Side-chain swaps in a minibinder against a Zf-CGNR multi-domain protein

The target is a Zf-CGNR multi-domain protein from Pseudonocardiaceae.

Target sequence: MQVAAHSADLVIRFVNTQAAGNGQPELLGDARAFADWLRREKLGGEDTVVTDADAAEARELREALAVLLLRHVGVETAPEVVAAAERHLRRSAAMHPVNLLVTADGCDVTSPQTGVAAAIGTLLAAVFRAESGGLWARLKMCHNPPCHTGFVDNTRNSGGLYCSSTCRSQMSMRAYRDRQRGDLEQAHRPSRSDGHDQASGWISPGRLFPHGDSGRQVGDAACRQRADA

Starting binder sequence: MRVSRVFEADEIDEELARRVLEEVLGDAEARRYSLTPGSRERKGGTLYEGYRALSPDGDWAQIQFRKRDRSVLVDVWYVRELPAA

In silico complex, binder last:
Amino acid sequence: MQVAAHSADLVIRFVNTQAAGNGQPELLGDARAFADWLRREKLGGEDTVVTDADAAEARELREALAVLLLRHVGVETAPEVVAAAERHLRRSAAMHPVNLLVTADGCDVTSPQTGVAAAIGTLLAAVFRAESGGLWARLKMCHNPPCHTGFVDNTRNSGGLYCSSTCRSQMSMRAYRDRQRGDLEQAHRPSRSDGHDQASGWISPGRLFPHGDSGRQVGDAACRQRADA
Amino acid sequence: MRVSRVFEADEIDEELARRVLEEVLGDAEARRYSLTPGSRERKGGTLYEGYRALSPDGDWAQIQFRKRDRSVLVDVWYVRELPAA
Repeated sequence: MQVAAHSADLVIRFVNTQAAGNGQPELLGDARAFADWLRREKLGGEDTVVTDADAAEARELREALAVLLLRHVGVETAPEVVAAAERHLRRSAAMHPVNLLVTADGCDVTSPQTGVAAAIGTLLAAVFRAESGGLWARLKMCHNPPCHTGFVDNTRNSGGLYCSSTCRSQMSMRAYRDRQRGDLEQAHRPSRSDGHDQASGWISPGRLFPHGDSGRQVGDAACRQRADA
Repeated sequence: MRVSRVFEADEIDEELARRVLEEVLGDAEARRYSLTPGSRERKGGTLYEGYRALSPDGDWAQIQFRKRDRSVLVDVWYVRELPAA
């Protein structure tokens, strides 16, 4: 139980390295930023020299995971986008294998690799551990489109949609305003358009590549409550 | 798939990584890949250094060197479609 919860938290902290609209910087933007994050998370060695290509690989992994977390919260996601994310995750797992260490006292996961490659294997093993403990489906992206915050849904029915009460309130007010606008537009326009564009705001290539795409910034994921936001 | 080799070398660099990839995949197949240096660290007397190999088609290989003095162990992980028998 503790292992699954710690693994889920690690996955969420990794997903929340993305720059956020509240002024939080991109934590995987270049080699230096990624090296700092690895050290903070105690992934990889203290003297590991990291490259910009390593950081880019980490951002690609984050993107693929974020797509699945959007699916977990029920955001309509284009099938080809989900398939591409799953294909990337399969390839990444094949390139960053892990070994099982079985002892009388337990079973652990180790990497036969070093450096960033080992860290990626550890992140992927954390997904497996979270799933083995029943938490994978509870790892979600906030359903509030501007938020881009990953969270663990701790609700009894696994039906949580928002990382915080603030985001839930924002979405309630948006829905109210949109209904008021729709009522006014119905009175003034004959045509109706079915706008299913909310999902595209999260799925577009720009939403998960914030460094190059001006994505929304979220505060430091370790800082507080996603909980505060 | 995983392949391991042991040999001697003075330096680990991209040229060596290219030659390793050629030995494992064959010259023509290896030529499809671009090599990018990955992370590196020294722990004790051992240098650990990685290379990521990517093709335009999305094929992927990881090359991991461990070097102590002139002794080098390299591991290569890769996925390859089997050639027709």

All structures and binding outcomes described here are computed predictions, and none has been measured in an experiment.

Trial 1 makes the swaps Q64N and W77H in the starting binder, and the modelled interaction gets much weaker. Originally Q64, on strand 4, hydrogen bonds to target T114, while W77, on strand 5, lies against target P97, P112 and Q113. The variant cannot be placed reliably. Both replacements are smaller and may fall short of these partners, but their effects cannot be separated.

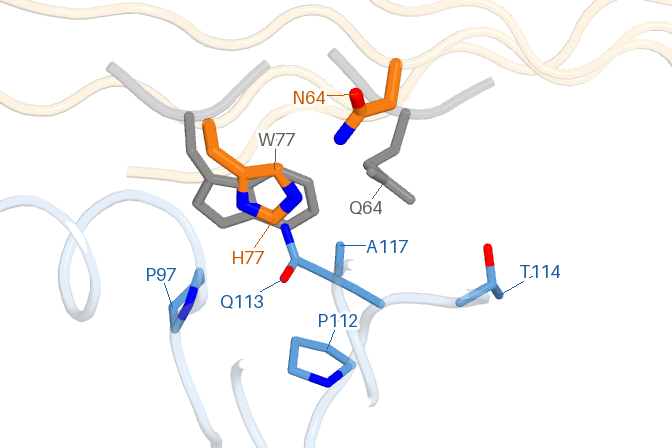
Binder swaps Q64N and W77H near target P97, P112, Q113 and T114, with old side chains gray, new ones orange and target residues blue. Only one of the repeated predictions is pictured each time, with dashes for its possible hydrogen bonds; the text goes by what most predictions agree on, which may be fewer bonds.

Trial 2 introduces R40M and D57F, leaving the modelled interaction far weaker than that of the parent sequence, meaning the best design so far. Binder R40, on strand 2, rests against target V49 and pairs with it backbone to backbone, while binder D57, in a loop, only grazes target R91. No dependable complex emerges. Methionine could in principle keep the backbone bond, so the contacts leave the cause unclear.

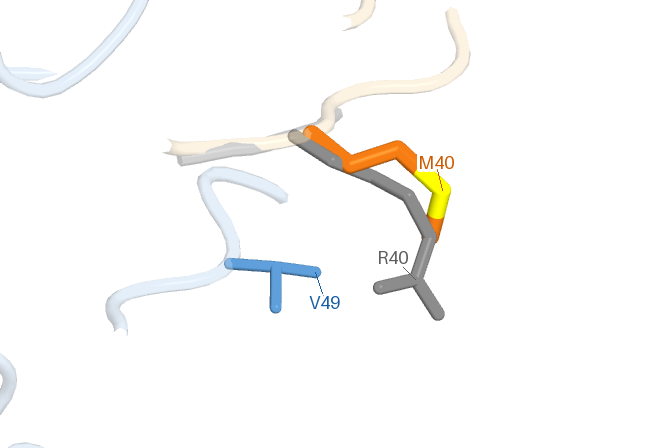
Binder swap R40M beside target V49.

In trial 3, W60R weakens the modelled interaction. The strand 4 tryptophan covers target E57, H88, R91, S92, M95 and H96. Arginine keeps the M95 contact and forms a salt bridge with target E60, while binder R52 gains contact with target A53 and D54. In this parent sequence, where R52 already pairs with target E57 and E60, another positive charge may not repay the loss of the ring.

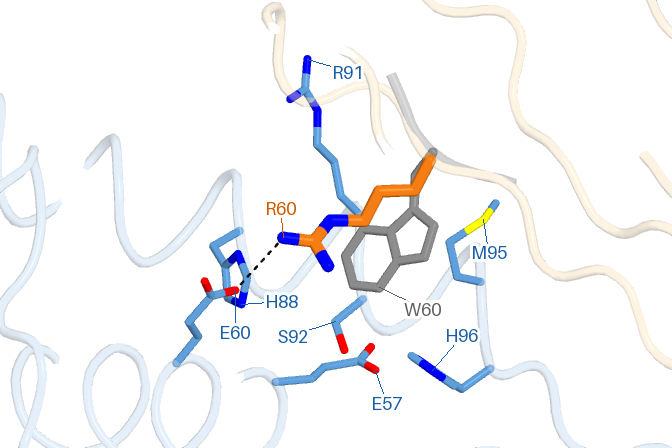
Binder swap W60R among target E57, E60, H88, R91 and M95.

Trial 4 combines E41M with R66Y, and the modelled interaction weakens sharply. In the parent sequence, E41 on strand 2 hydrogen bonds to target T48, and R66 on strand 4 to the backbone of target P112. Loss of either polar link could be responsible, although the variant's position is too uncertain to show new contacts.

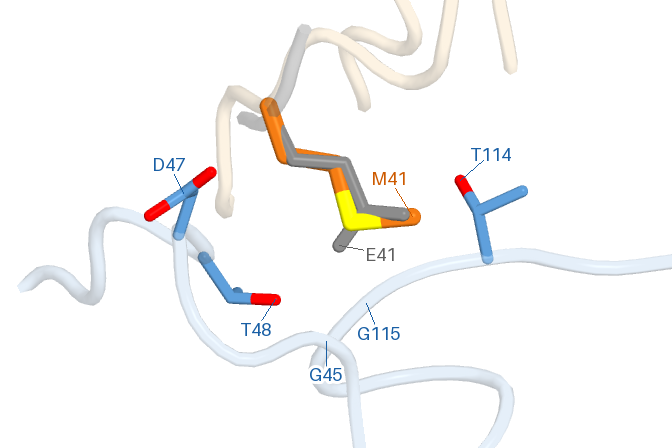
Binder swap E41M near target D47, T48 and T114.

With Q62E and Q64R, trial 5 yields a much weaker modelled interaction. These glutamines sit side by side on strand 4, where Q62 touches target M95 and hydrogen bonds to H96, and Q64 bonds to target T114. The variant finds no clear binding mode. Charged groups may suit this patch poorly, though neither swap can be singled out.

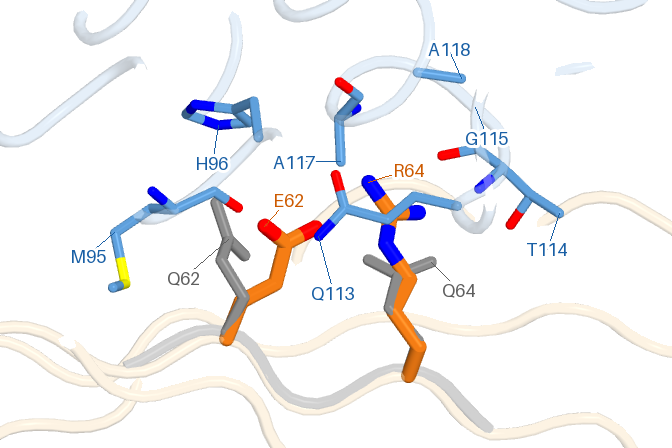
Binder swaps Q62E and Q64R near target M95, H96, Q113 and T114.

Trial 6 makes Q64E alone, which greatly weakens the modelled interaction. Glutamate still touches target Q113 but loses the hydrogen bonds to T114, and binder R40 no longer rests against target V49. Glutamate has nearly the shape of glutamine, so the likely problem is a negative charge in place of an amide that can donate hydrogen bonds.

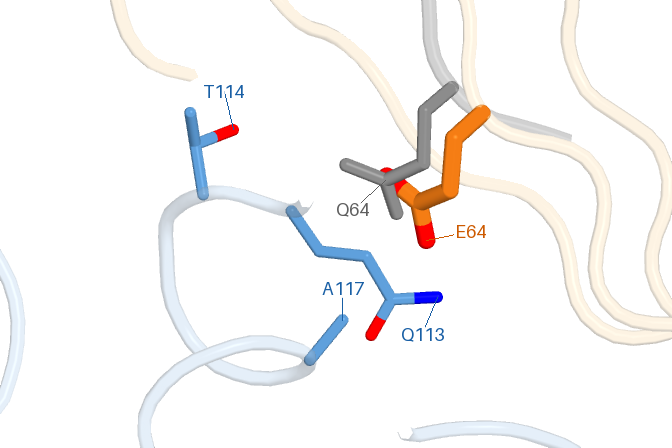
Binder swap Q64E with target Q113, T114 and A117.

Trial 7 places T36M and S39R on strand 2, and the modelled interaction becomes far weaker. Binder T36 merely brushes target A53, whereas S39 sits against target V116, hydrogen bonds to its backbone and uses its own backbone to bond to target D54. Arginine may be too large for this close fit, but there is no trustworthy arrangement to confirm it, and T36M may contribute.

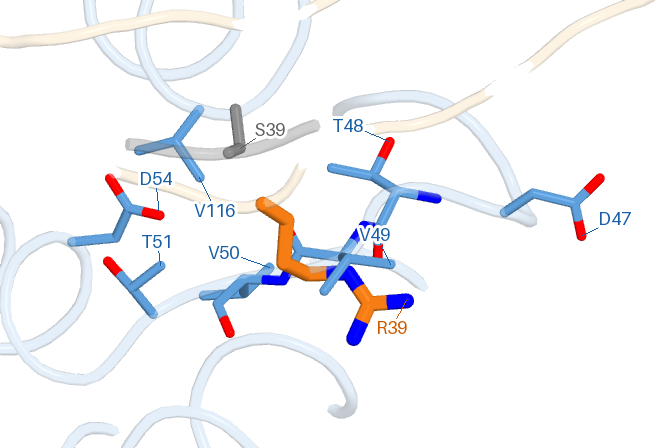
Binder swap S39R near target V49, T51, D54 and V116.

In trial 8, S39T and Y48H weaken the modelled interaction greatly. Binder Y48, on strand 3, normally leans on target T114, and the variant has no well-defined placement. Threonine's extra methyl group might crowd the serine site near target V116, or the smaller histidine might cover T114 less well.

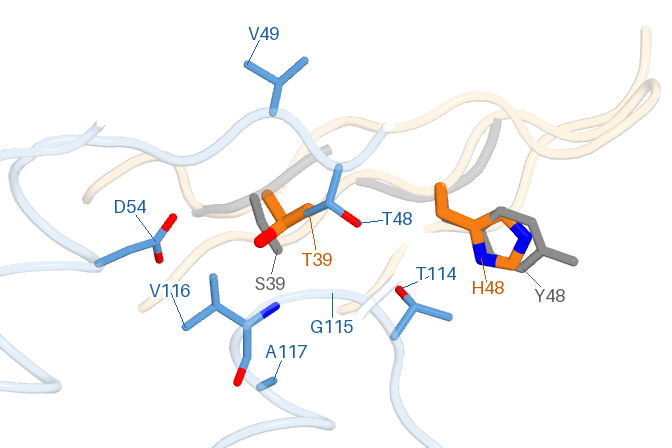
Binder swaps S39T and Y48H near target D54, T114 and V116.

Trial 9 makes R52Y on strand 3, and the modelled interaction gets stronger. Arginine forms salt bridges with target E57 and E60, whereas tyrosine lies along the target helix at A53, D54 and E57 and hydrogen bonds to D54. A ring with a polar tip appears to suit this surface better, despite its acidity. Elsewhere, binder W77 trades target P112 for M95, and binder Q64 loses its bonds to target T114, so those are not indispensable. The variant becomes the parent sequence.

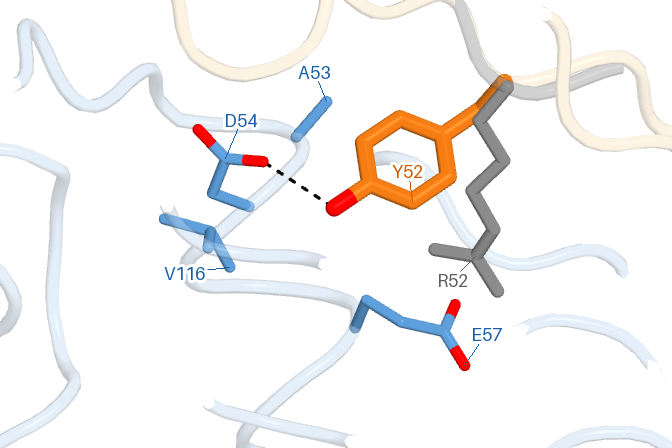
Binder swap R52Y beside target A53, D54 and E57.

Trial 10 pairs the reversal Y52R with E81L, giving a much weaker modelled interaction. Arginine regains a salt bridge to target E57 but gives up tyrosine's contacts with A53 and D54. In a binder loop, L81 loses the salt bridges that glutamate makes to target R87 and R91. The binder also shifts, rearranging the contacts of its W60, Q64 and W77. Trial 9 suggests that the reversal is costly, and the lost loop charge may add to that.

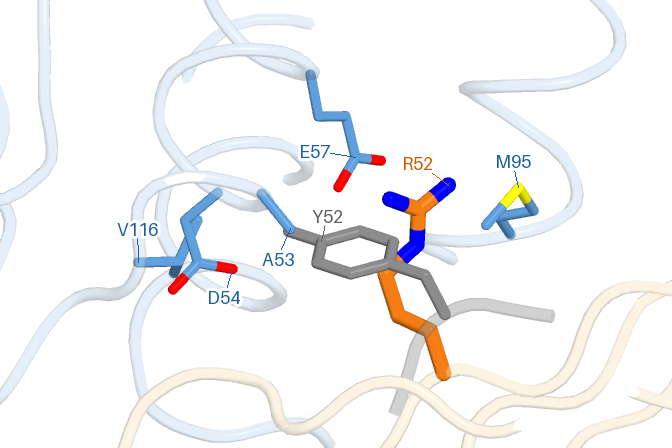
Binder swap Y52R with target A53, D54, E57 and M95.

After P37R and G38A in trial 11, the modelled interaction is far weaker. On strand 2 of the parent sequence, the P37 backbone hydrogen bonds to target T51, and G38 skims target T51 and D54. The variant cannot be located with confidence. Proline and glycine have unusual backbone preferences, so replacing either may distort this stretch.

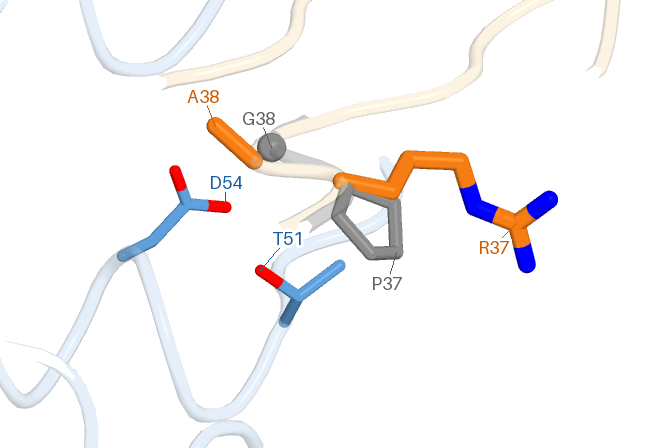
Binder swaps P37R and G38A beside target T51 and D54.

Trial 12 introduces S39Y and S55N, and the modelled interaction weakens steeply. Binder S55, on strand 3, has no lasting contact with the target, while S39 fits against target V116. No convincing complex is predicted. Arginine, threonine and tyrosine at position 39 all accompany large losses, which suggests limited room, although each comes with a second swap.

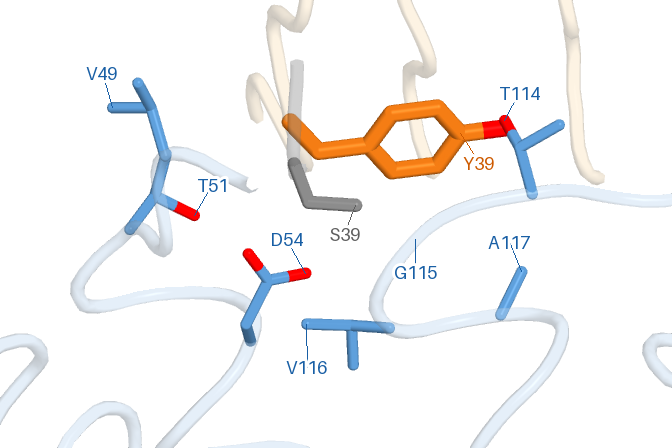
Binder swap S39Y near target V49, D54, G115 and V116.

Trial 13 introduces Y51W and Q62F, and the modelled interaction strengthens. Phenylalanine gives up the hydrogen bond to target H96 but nestles among M95, H96, Q113 and A117. Binder Q64 recovers its bonds to target T114 and binder W77 regains target P112, while binder W60 loses touch with target E57 and H96. Position 51, on strand 3, makes no persistent target contact in either form, so hydrophobic filling by F62 is a plausible but unisolated explanation. Both swaps enter the parent sequence.

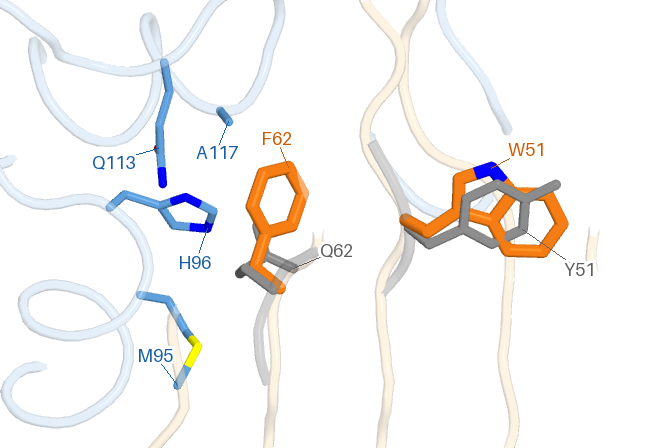
Binder swaps Y51W and Q62F with target M95, H96, Q113 and A117.

In trial 14, F62H and E81P make the modelled interaction much weaker. Histidine hydrogen bonds to target Q113 but loses phenylalanine's snug contacts. Proline removes the binder loop's salt bridge to target R87, and a new one between binder D59 and target R91 evidently does not compensate. Either the more polar ring or the altered loop could account for the decline.

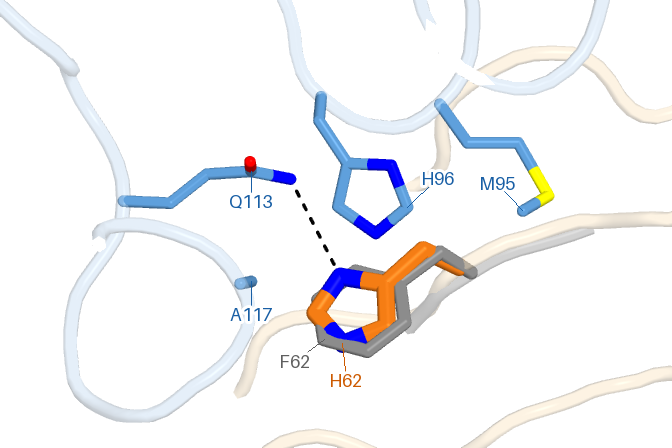
Binder swap F62H among target M95, H96, Q113 and A117.

Trial 15 makes only W77I, and a far weaker modelled interaction results. In the parent sequence, tryptophan spans target M95, P97, P112 and Q113, and with isoleucine the binder has no reliable position. Together with the histidine variant in trial 1, this suggests that the proline-containing patch needs a broad aromatic face.

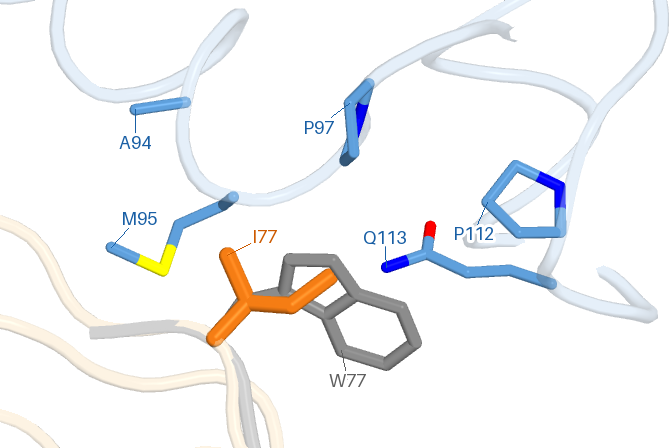
Binder swap W77I near target M95, P97, P112 and Q113.

Trial 16 combines W60R with D69G, and the modelled interaction grows stronger. Arginine gives up target H88, R91 and S92, keeps M95 and forms salt bridges with target E57 and E60. Binder V79 loses contact with target R91, and binder loop position 69 has no steady partner before or after. Unlike in trial 3, binder position 52 is now tyrosine, which may leave the target glutamates free for R60. The other intervening swaps or D69G could also matter. W60R and D69G are both kept.

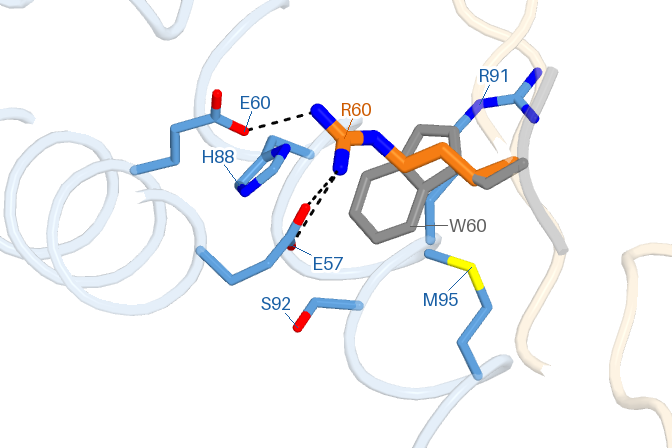
Binder swap W60R with target E57, E60, H88, R91 and M95.

The best design overall comes from trial 16 and carries Y51W, R52Y, W60R, Q62F and D69G. Its interface is confidently predicted, and its modelled interaction is much stronger than that of the starting binder.

Final binder sequence: MRVSRVFEADEIDEELARRVLEEVLGDAEARRYSLTPGSRERKGGTLYEGWYALSPDGDRAFIQFRKRGRSVLVDVWYVRELPAA

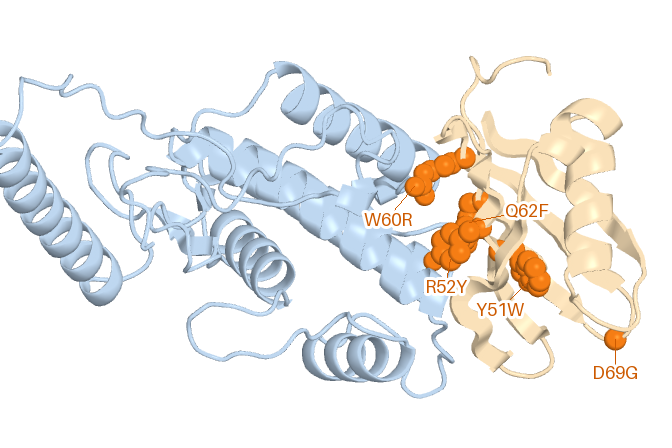
The final complex, with the target pale blue, the binder pale orange and side chains that differ from the start shown as orange spheres.

Against this target, the predictions favor a binder whose strand 2 makes backbone hydrogen bonds to target V49, T51 and D54, with P37, G38 and R40 retained and a small serine at position 39. They also favor aromatic side chains: tyrosine at binder position 52 against target A53, D54 and E57, phenylalanine at 62 among target M95, H96, Q113 and A117, and tryptophan at 77 over target P97 and P112. Binder position 64 is best left as glutamine facing target T114. Arginine at binder position 60 can pair with target E57 and E60, but is favored only in the later design that lacks R52. Binder E41, Y48 and R66 supply supporting contacts.

The predictions argue most directly against a negative charge at binder position 64 and a smaller aliphatic residue at 77. Less certainly, because the swaps come in pairs, they disfavor added bulk at binder positions 37 to 39, glutamate or histidine at 62, and removal of the acidic side chain at 81.